A tyrosine on the target lies among β-strands, in a patch it shares with leucines, glutamates, lysines and an arginine. The target is the global transcriptional regulator CodY from Bacillales, and the binder is a nanobody. All structures and changes in binding described here are computed, and none has been checked by experiment.

Target sequence: MILARLEEQFHDDDLILGEYGATVVGMEILREKAEEIEDEARSKAVVQMAISSLSYSELEAIEHIFEELNGKEGLLVASKIADRVGITRSVIVNALRKLESAGVIESRSLGMKGTYIKVLNDKFLFELEKLKNN

Starting nanobody: QVQLQESGGGLVQAGGSLRLSCAASGSIANIYLSTWYRQAPGKQREWVATMLSNGNKYYASSVEGRFTLSRDNAKNTVYLQMNSLKPEDTAVYYCNLWKRSIDYWGQGTQVTVSS

The two are predicted to dock like this:
Amino acid sequence: MILARLEEQFHDDDLILGEYGATVVGMEILREKAEEIEDEARSKAVVQMAISSLSYSELEAIEHIFEELNGKEGLLVASKIADRVGITRSVIVNALRKLESAGVIESRSLGMKGTYIKVLNDKFLFELEKLKNN
Amino acid sequence: QVQLQESGGGLVQAGGSLRLSCAASGSIANIYLSTWYRQAPGKQREWVATMLSNGNKYYASSVEGRFTLSRDNAKNTVYLQMNSLKPEDTAVYYCNLWKRSIDYWGQGTQVTVSS
Repeated sequence: MILARLEEQFHDDDLILGEYGATVVGMEILREKAEEIEDEARSKAVVQMAISSLSYSELEAIEHIFEELNGKEGLLVASKIADRVGITRSVIVNALRKLESAGVIESRSLGMKGTYIKVLNDKFLFELEKLKNN
Repeated sequence: QVQLQESGGGLVQAGGSLRLSCAASGSIANIYLSTWYRQAPGKQREWVATMLSNGNKYYASSVEGRFTLSRDNAKNTVYLQMNSLKPEDTAVYYCNLWKRSIDYWGQGTQVTVSS
């Protein structure tokens, strides 16, 4: 920033530079907002497609999984959930794999301690809760 | 590229304490899992403890109540505080940091617990 030179010119150029600068800043703010809206729509669409790819049993498993996780990340013991809700471990594994393939979650096995799960898509828990309330 | 260096190992008598450090060459603020493993001579590598990015901590039953995970994001360092050490804790201890299917491993630090 050329401080001394700009201040000397600001008397006549203040309105032009200020108006032009405000216009450029205004256009950049609008562009950033439009990008945010597009990003939100893509994230929502990804989640909706991933959920629609789940069978009824897989969706039911996912609802129980994320209710137990109670947040955006944690450890899950698939055998405990399978026993509690009367579904097979393979349904749980398949459901998680579909969400991971879509980029909605990421997971890593920790062996006997369970599977680490982290939600990657910010819209996932919200969209899942909408289904529960309907 | 993140490189890890473990330190703080050594020889200690049973009942003693050590604090292991895992210093990273870059930011660890976005790491999903911070894990310690150990490997005794002639044995397979054993999981010791894991800390999630939300701070939740999990320990192997053999070390629970004696070992404590922590991290300092400002120093890009993960710690394993080991108290009430036993000869069975003798091993090379390895630090692993994980994010998005990428593993970062340290070289290991030797811990030897004499009776």

Numbering runs sequentially along each chain, without an antibody scheme. That tyrosine is target Tyr116, and the binder initially meets it with Tyr32 and Leu33 of CDR1, Leu52 of CDR2 and Trp98 of CDR3. Every replacement is made in the binder, on the best design so far, called the template.

## Variant 1: position 33

Does the Leu33Tyr variant retain, exceed or fall short of the template's binding?

Prediction: It falls far short. Binder Leu33 rests against target Arg108 and Tyr116, whereas the tyrosine variant cannot be placed reliably on the target. A bulky, rigid ring may not fit where leucine does.

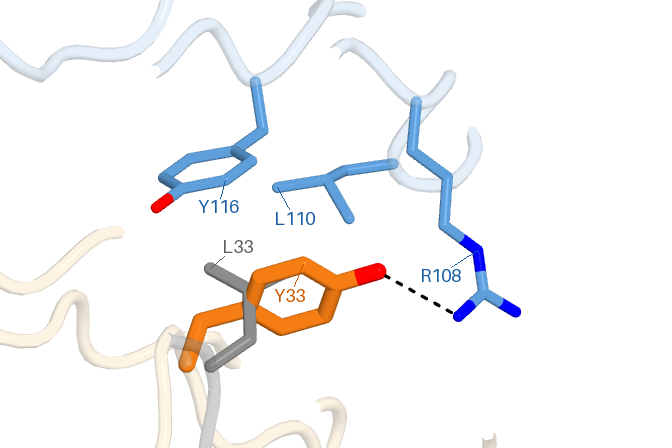
Leu33Tyr, with the old side chain in gray, the new one in orange, and target Arg108, Leu110 and Tyr116 in blue. Here and below, any dashes link polar atoms that lie close in one sampled model; the text follows the consensus of the predictions, so the two can differ.

## Variant 2: position 99

Is binding impaired by Lys99Gly?

Prediction: Not at all; it is enhanced, and this variant becomes the template. Neither residue at this CDR3 position keeps contact with the target. Elsewhere, binder Asn54 and Ser101 gain hydrogen bonds to target Glu73 and Glu106 respectively, while binder Arg100 stops leaning on Glu106. Glycine's flexibility may let the loop settle more comfortably.

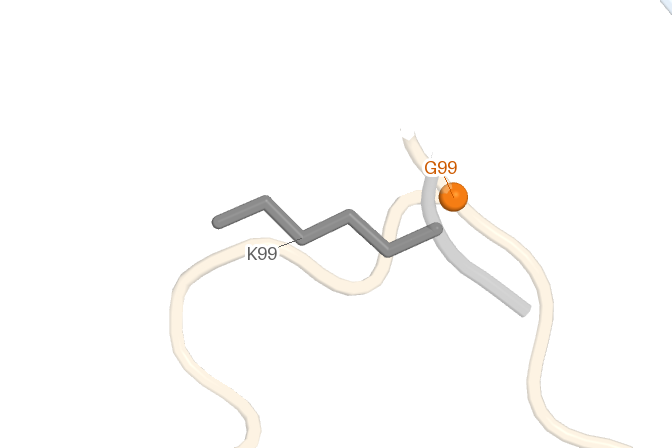
Lys99Gly, with no target residue near enough to be drawn.

## Variant 3: positions 54 and 101

Does the Asn54Met/Ser101Thr variant hold the target more tightly?

Prediction: Seemingly not; its grip loosens. In CDR2, Met54 keeps the packing and backbone hydrogen bond with target Glu73 but lacks asparagine's additional hydrogen bond. In CDR3, Thr101 loses serine's hydrogen bonds to target Glu106. Either polar loss could be responsible.

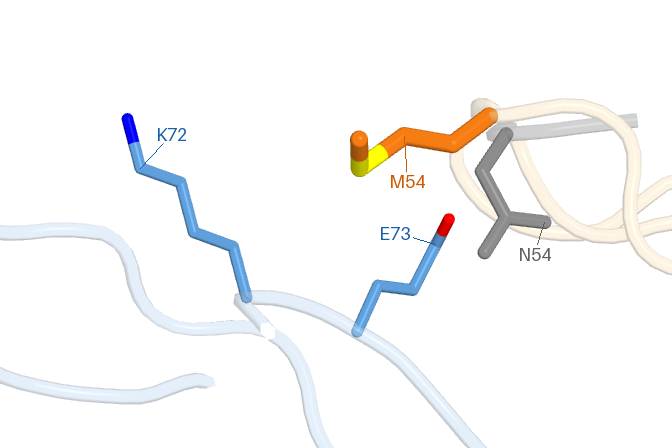
Asn54Met beside target Lys72 and Glu73.

## Variant 4: positions 58 and 59

Does Tyr58His/Tyr59Trp make this nanobody a better binder?

Prediction: No, it is about the same, and the template stays. In CDR2, His58 lies against target Leu75 as tyrosine does. Binder Tyr59 only grazes target Lys113, and Trp59 finds no lasting partner, so the interface changes little.

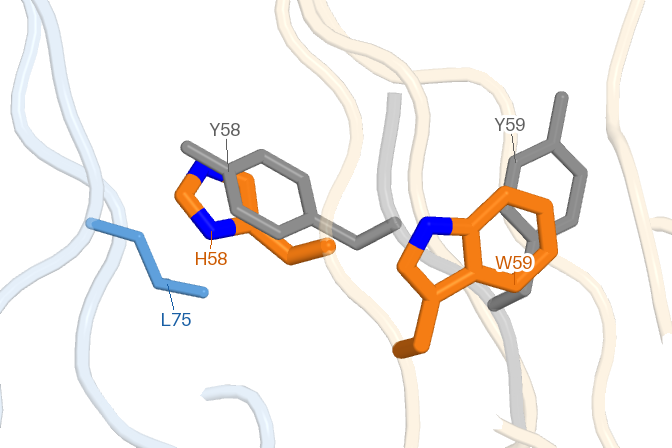
Tyr58His/Tyr59Trp with target Leu75.

## Variant 5: positions 33 and 52

Claim: the Leu33Val/Leu52Ile variant binds better than the template. Agree or disagree?

Prediction: Disagree; it binds worse. Both binder leucines touch target Tyr116, with Leu33 also meeting target Arg108 and Leu52 target Gly74. The variant has no dependable bound arrangement. Valine and isoleucine branch closer to the backbone than leucine, which may spoil the fit at either position.

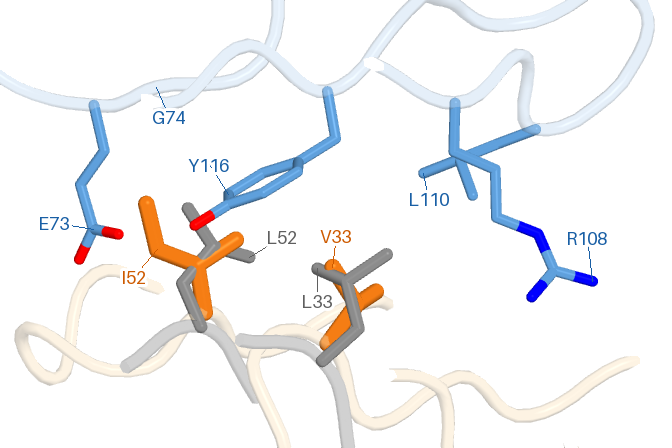
Leu33Val/Leu52Ile with target Glu73, Gly74, Arg108, Leu110 and Tyr116.

## Variant 6: position 32

Does the Tyr32Lys variant match, surpass or trail the template in binding?

Prediction: It trails. The ring of binder Tyr32 lies against target Tyr116 and Lys118; with lysine, the binder's placement becomes uncertain. A positive charge so near Lys118 is a plausible cause.

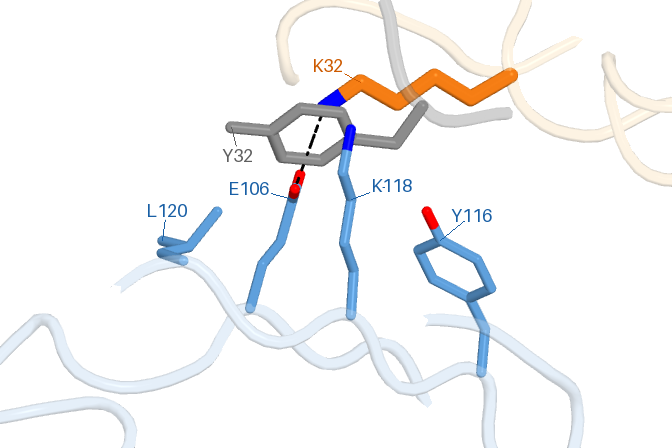
Tyr32Lys with target Glu106, Tyr116, Lys118 and Leu120.

## Variant 7: positions 32 and 53

Does Tyr32Ser/Ser53Ala weaken binding?

Prediction: No, it strengthens it, and both replacements enter the template. Ser32 still touches target Tyr116 and makes hydrogen bonds to target Glu106 and Lys118, suggesting that a small hydroxyl group suits this charged pair. In CDR2, Ala53 bonds to target Glu73 through the backbone, in place of serine's hydrogen bond.

The predicted gain comes even though binder Asn54 loses a hydrogen bond to Glu73 and binder Ser101 loses its bonds to Glu106. Neither replacement can be credited alone.

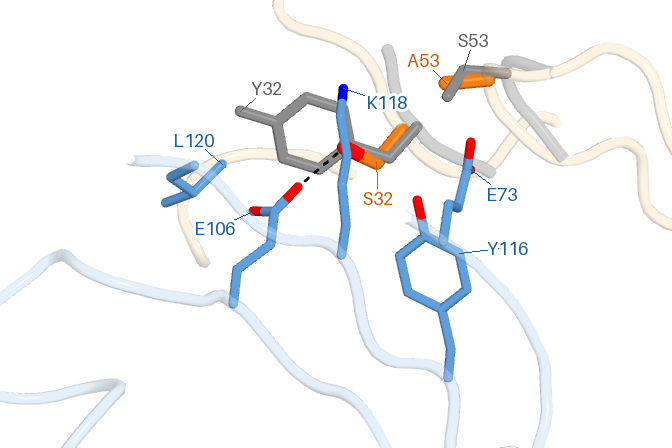
Tyr32Ser/Ser53Ala with target Glu73, Glu106, Tyr116, Lys118 and Leu120.

## Variant 8: position 52

Does the Leu52Phe variant grip the target more firmly?

Prediction: Seemingly yes, and Phe52 is carried forward. It keeps leucine's contacts with target Gly74 and Tyr116 and also reaches target Leu75 and Leu110. The broad ring probably covers this nonpolar surface more completely, and here the gain belongs to a single replacement.

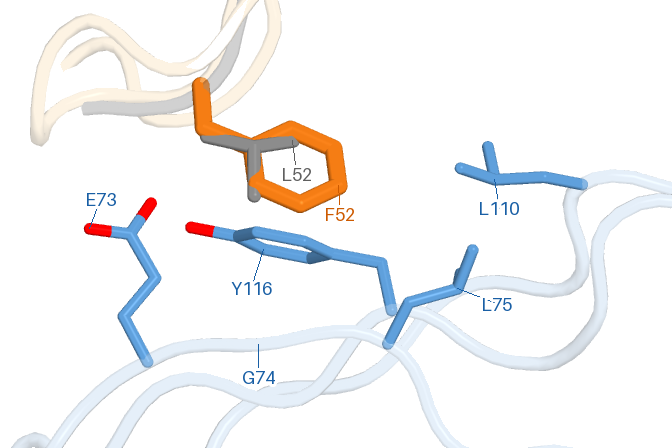
Leu52Phe with target Glu73, Gly74, Leu75, Leu110 and Tyr116.

## Variant 9: positions 52 and 100

Does Phe52Leu/Arg100Ser make for a better binder?

Prediction: No, a worse one. Leu52 picks up target Glu73 but gives up Leu75 and Leu110. In CDR3, Ser100 keeps the backbone hydrogen bond to target Glu106 but loses arginine's contact with target Leu120. Removing the ring probably contributes, given variant 8; the effect of Ser100 cannot be separated out.

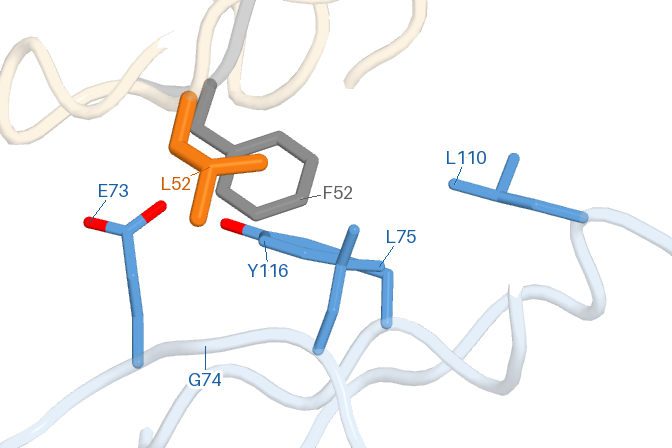
Phe52Leu with target Glu73, Gly74, Leu75, Leu110 and Tyr116.

## Variant 10: position 29

Claim: the Ala29Ser variant outperforms the template. Agree or disagree?

Prediction: Disagree; binding is about equal, and Ala29 stays. This CDR1 position has no consistent contact with the target as either residue, so the added hydroxyl appears to have nothing to offer the interface.

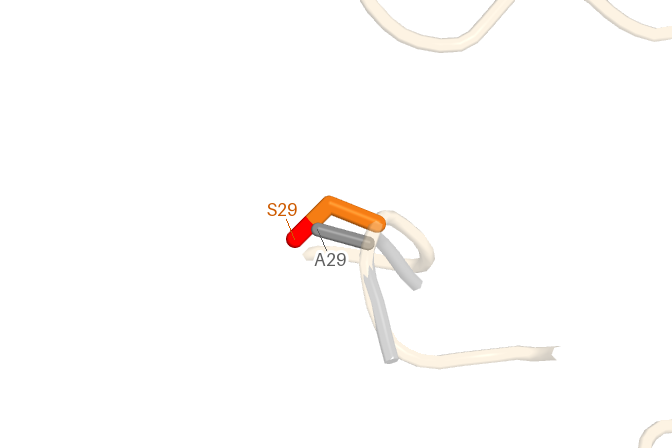
Ala29Ser, with no target residue close enough to show.

## Variant 11: position 33

Does the Leu33Ser variant keep, exceed or fall below the template's binding?

Prediction: It falls far below. Leucine lies against target Arg108 and Tyr116, while serine yields no trustworthy model of the complex. With both a larger and a smaller side chain faring badly, the position seems to depend on leucine's shape and nonpolar character.

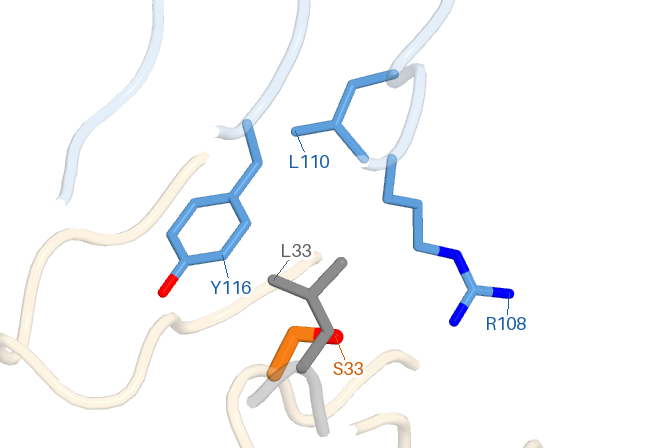
Leu33Ser with target Arg108, Leu110 and Tyr116.

## Variant 12: positions 33 and 99

Is binding impaired by Leu33Arg/Gly99Pro?

Prediction: Yes, severely. In the template, Leu33 meets target Arg108 and Tyr116, and Gly99 just brushes target Glu106. The variant's position on the target is unresolved. Arginine might repel Arg108, and proline might restrict a loop that benefits from glycine, but their shares are unknown.

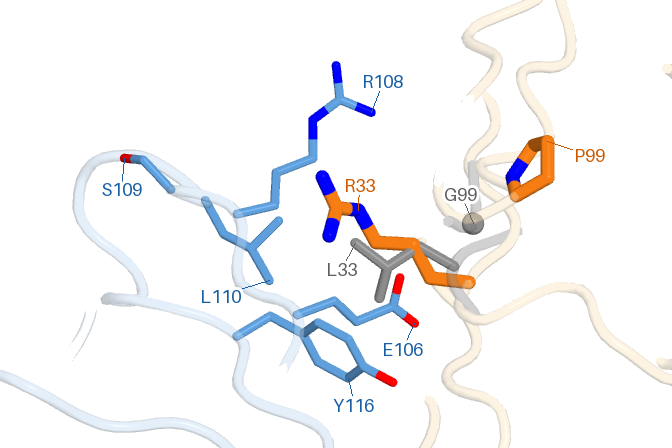
Leu33Arg/Gly99Pro laid onto the template's pose, with target Glu106, Arg108, Ser109, Leu110 and Tyr116.

## Variant 13: positions 32 and 52

Does the Ser32Gln/Phe52Leu variant hold on more tightly?

Prediction: Seemingly not; its hold slackens. Gln32 makes a hydrogen bond to target Tyr116 in place of serine's bonds to Glu106 and Lys118, and Leu52 no longer reaches target Leu75 or Leu110. The binder shifts, bringing its Trp47 onto both leucines and its Thr50 onto Leu75.

Meanwhile, binder Leu33 leaves target Arg108, and binder Ala53 and Asn54 lose their backbone bonds to target Glu73. The new contacts apparently do not make up for the old.

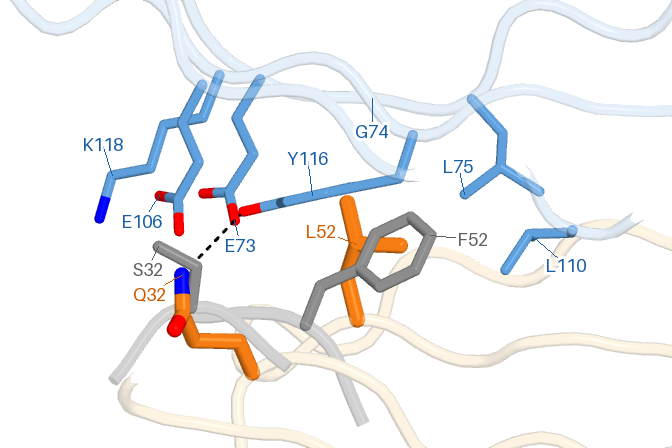
Ser32Gln/Phe52Leu with target Glu73, Gly74, Leu75, Glu106, Leu110, Tyr116 and Lys118.

## Variant 14: positions 58 and 59

Does Tyr58Leu/Tyr59Lys make this a better binder?

Prediction: Yes, it does, and both join the template. By this stage binder Tyr58 has no stable contact with the target, whereas Leu58 settles against target Leu75. Lys59 gives up tyrosine's faint touch on target Lys113. The nonpolar pairing of leucines is a likely explanation, though Leu58 is not tested alone.

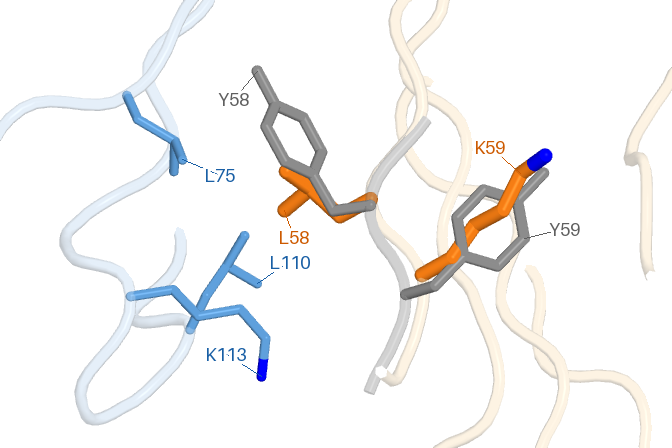
Tyr58Leu/Tyr59Lys with target Leu75, Leu110 and Lys113.

## Variant 15: positions 32 and 53

Claim: the Ser32Tyr/Ala53Ser variant is a better binder than the template. Agree or disagree?

Prediction: Disagree; it binds worse. Tyr32 lies against target Tyr116, Lys118 and Leu120 but lacks serine's hydrogen bonds to Glu106 and Lys118. Binder Arg100 loses its salt bridge to Glu106 and its contact with Leu120, though it also escapes the like charge of Lys118.

Binder Ser53 gains a hydrogen bond to target Glu73, and binder Ser101 bonds to Glu106 again. As in variant 7, those bonds seem less valuable than the arrangement formed with Ser32 and Ala53.

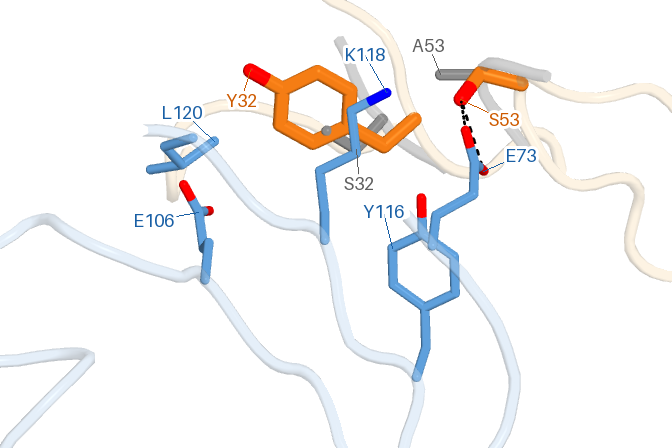
Ser32Tyr/Ala53Ser with target Glu73, Glu106, Tyr116, Lys118 and Leu120.

## Variant 16: positions 32 and 96

Does the Ser32Asp/Asn96Gln variant retain, exceed or fall short of the template's binding?

Prediction: It falls short by a wide margin. The binder docks differently, with Asp32 leaving target Glu106, Tyr116 and Lys118 for a salt bridge to target Arg42. In CDR3, Gln96 loses asparagine's marginal contact with target Arg108. Repulsion between aspartate and Glu106 may disfavor the original placement.

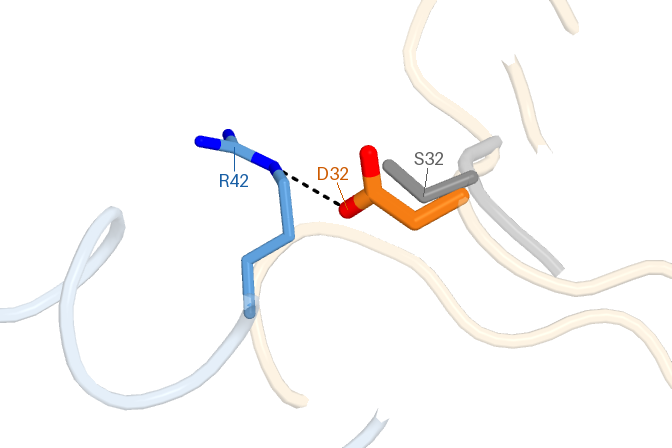
Ser32Asp with target Arg42, the old binder laid onto the new pose.

## Variant 17: position 54

Does Asn54Phe impair binding?

Prediction: No, it is roughly preserved, and the template keeps Asn54. Phe54 retains the packing and backbone hydrogen bond with target Glu73 and adds contacts with target Lys72 and Lys118. Binder Phe52 also reaches Glu73. The contacts do not explain why these additions bring no clear gain.

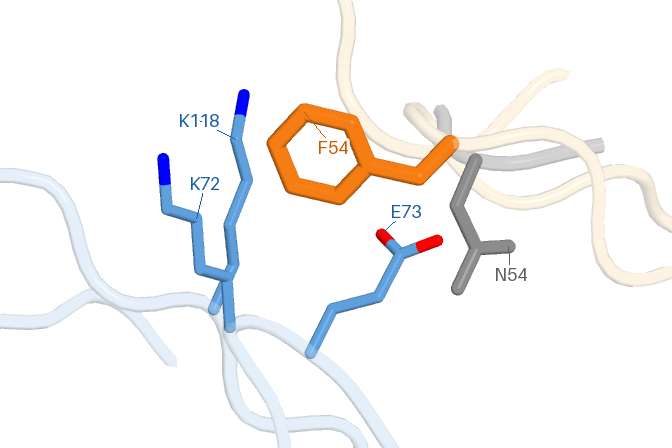
Asn54Phe with target Lys72, Glu73 and Lys118.

## Variant 18: positions 32 and 58

Does the Ser32Asp/Leu58Tyr variant cling to the target more tightly?

Prediction: Seemingly not; its grip loosens greatly. The binder shifts, so that Asp32 meets target Ile37 instead of serine's partners, and Tyr58 meets target Met49 instead of Leu75. Binder Leu33 loses target Arg108, and the backbone bonds from binder Ala53 and Asn54 to target Glu73 disappear. Aspartate is again a suspect, although it is never tried alone.

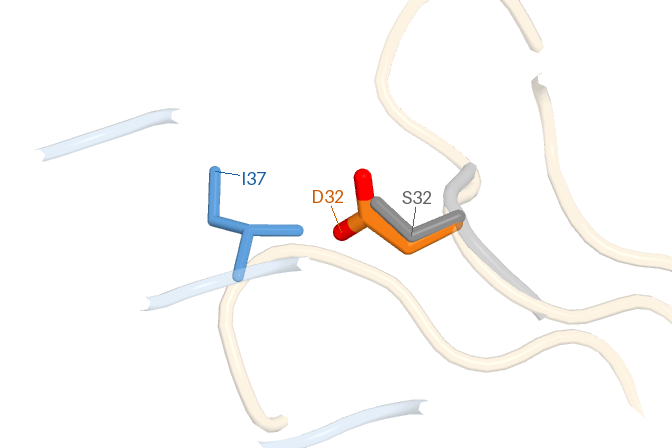
Ser32Asp with target Ile37, the old binder laid onto the new pose.

## The resulting design

The best design is variant 14, which is predicted to bind far better than the starting nanobody and has a confidently modelled interface. It carries Tyr32Ser/Leu52Phe/Ser53Ala/Tyr58Leu/Tyr59Lys/Lys99Gly.

Final sequence: QVQLQESGGGLVQAGGSLRLSCAASGSIANISLSTWYRQAPGKQREWVATMFANGNKLKASSVEGRFTLSRDNAKNTVYLQMNSLKPEDTAVYYCNLWGRSIDYWGQGTQVTVSS

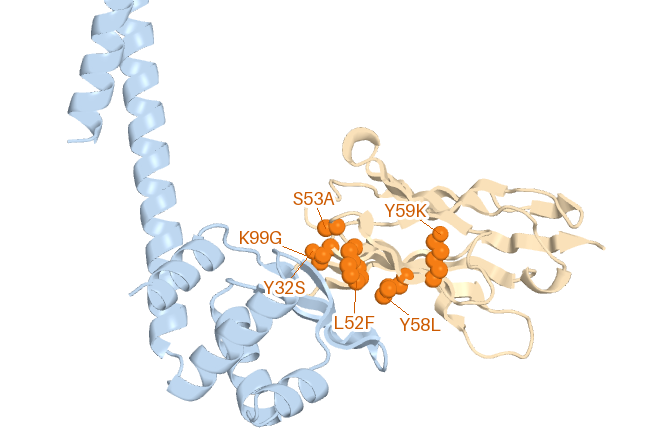
The whole final complex, with the target in pale blue, the binder in pale orange and the side chains that differ from the start as orange spheres.

## What CodY wants from a binder

The predictions favor closely fitting nonpolar side chains around target Tyr116: leucine at binder position 33, against target Arg108, and phenylalanine at 52, extending to target Leu75 and Leu110. Binder Leu58, introduced with Lys59, adds to the cover over Leu75. Binder Trp98 spans target Glu106 to Arg108 and Tyr116, framework Trp47 rests on target Lys113, and binder Asp103 forms a salt bridge with Arg108, but no alternatives to these are tested.

Beside target Glu106 and Lys118, the predictions favor a small, neutral hydrogen-bonding residue, binder Ser32, together with Ala53. They also favor glycine at binder position 99. Backbone hydrogen bonds link binder positions 53 and 54 to target Glu73, and binder Arg100 to target Glu106, with which it also forms a salt bridge. Binder positions 29, 54 and 59 show some tolerance for change.

The predictions argue against replacing binder Leu33, removing the ring at 52, or placing either charge at 32. They give no support to added contacts that come with a shift away from this arrangement on the target's strands.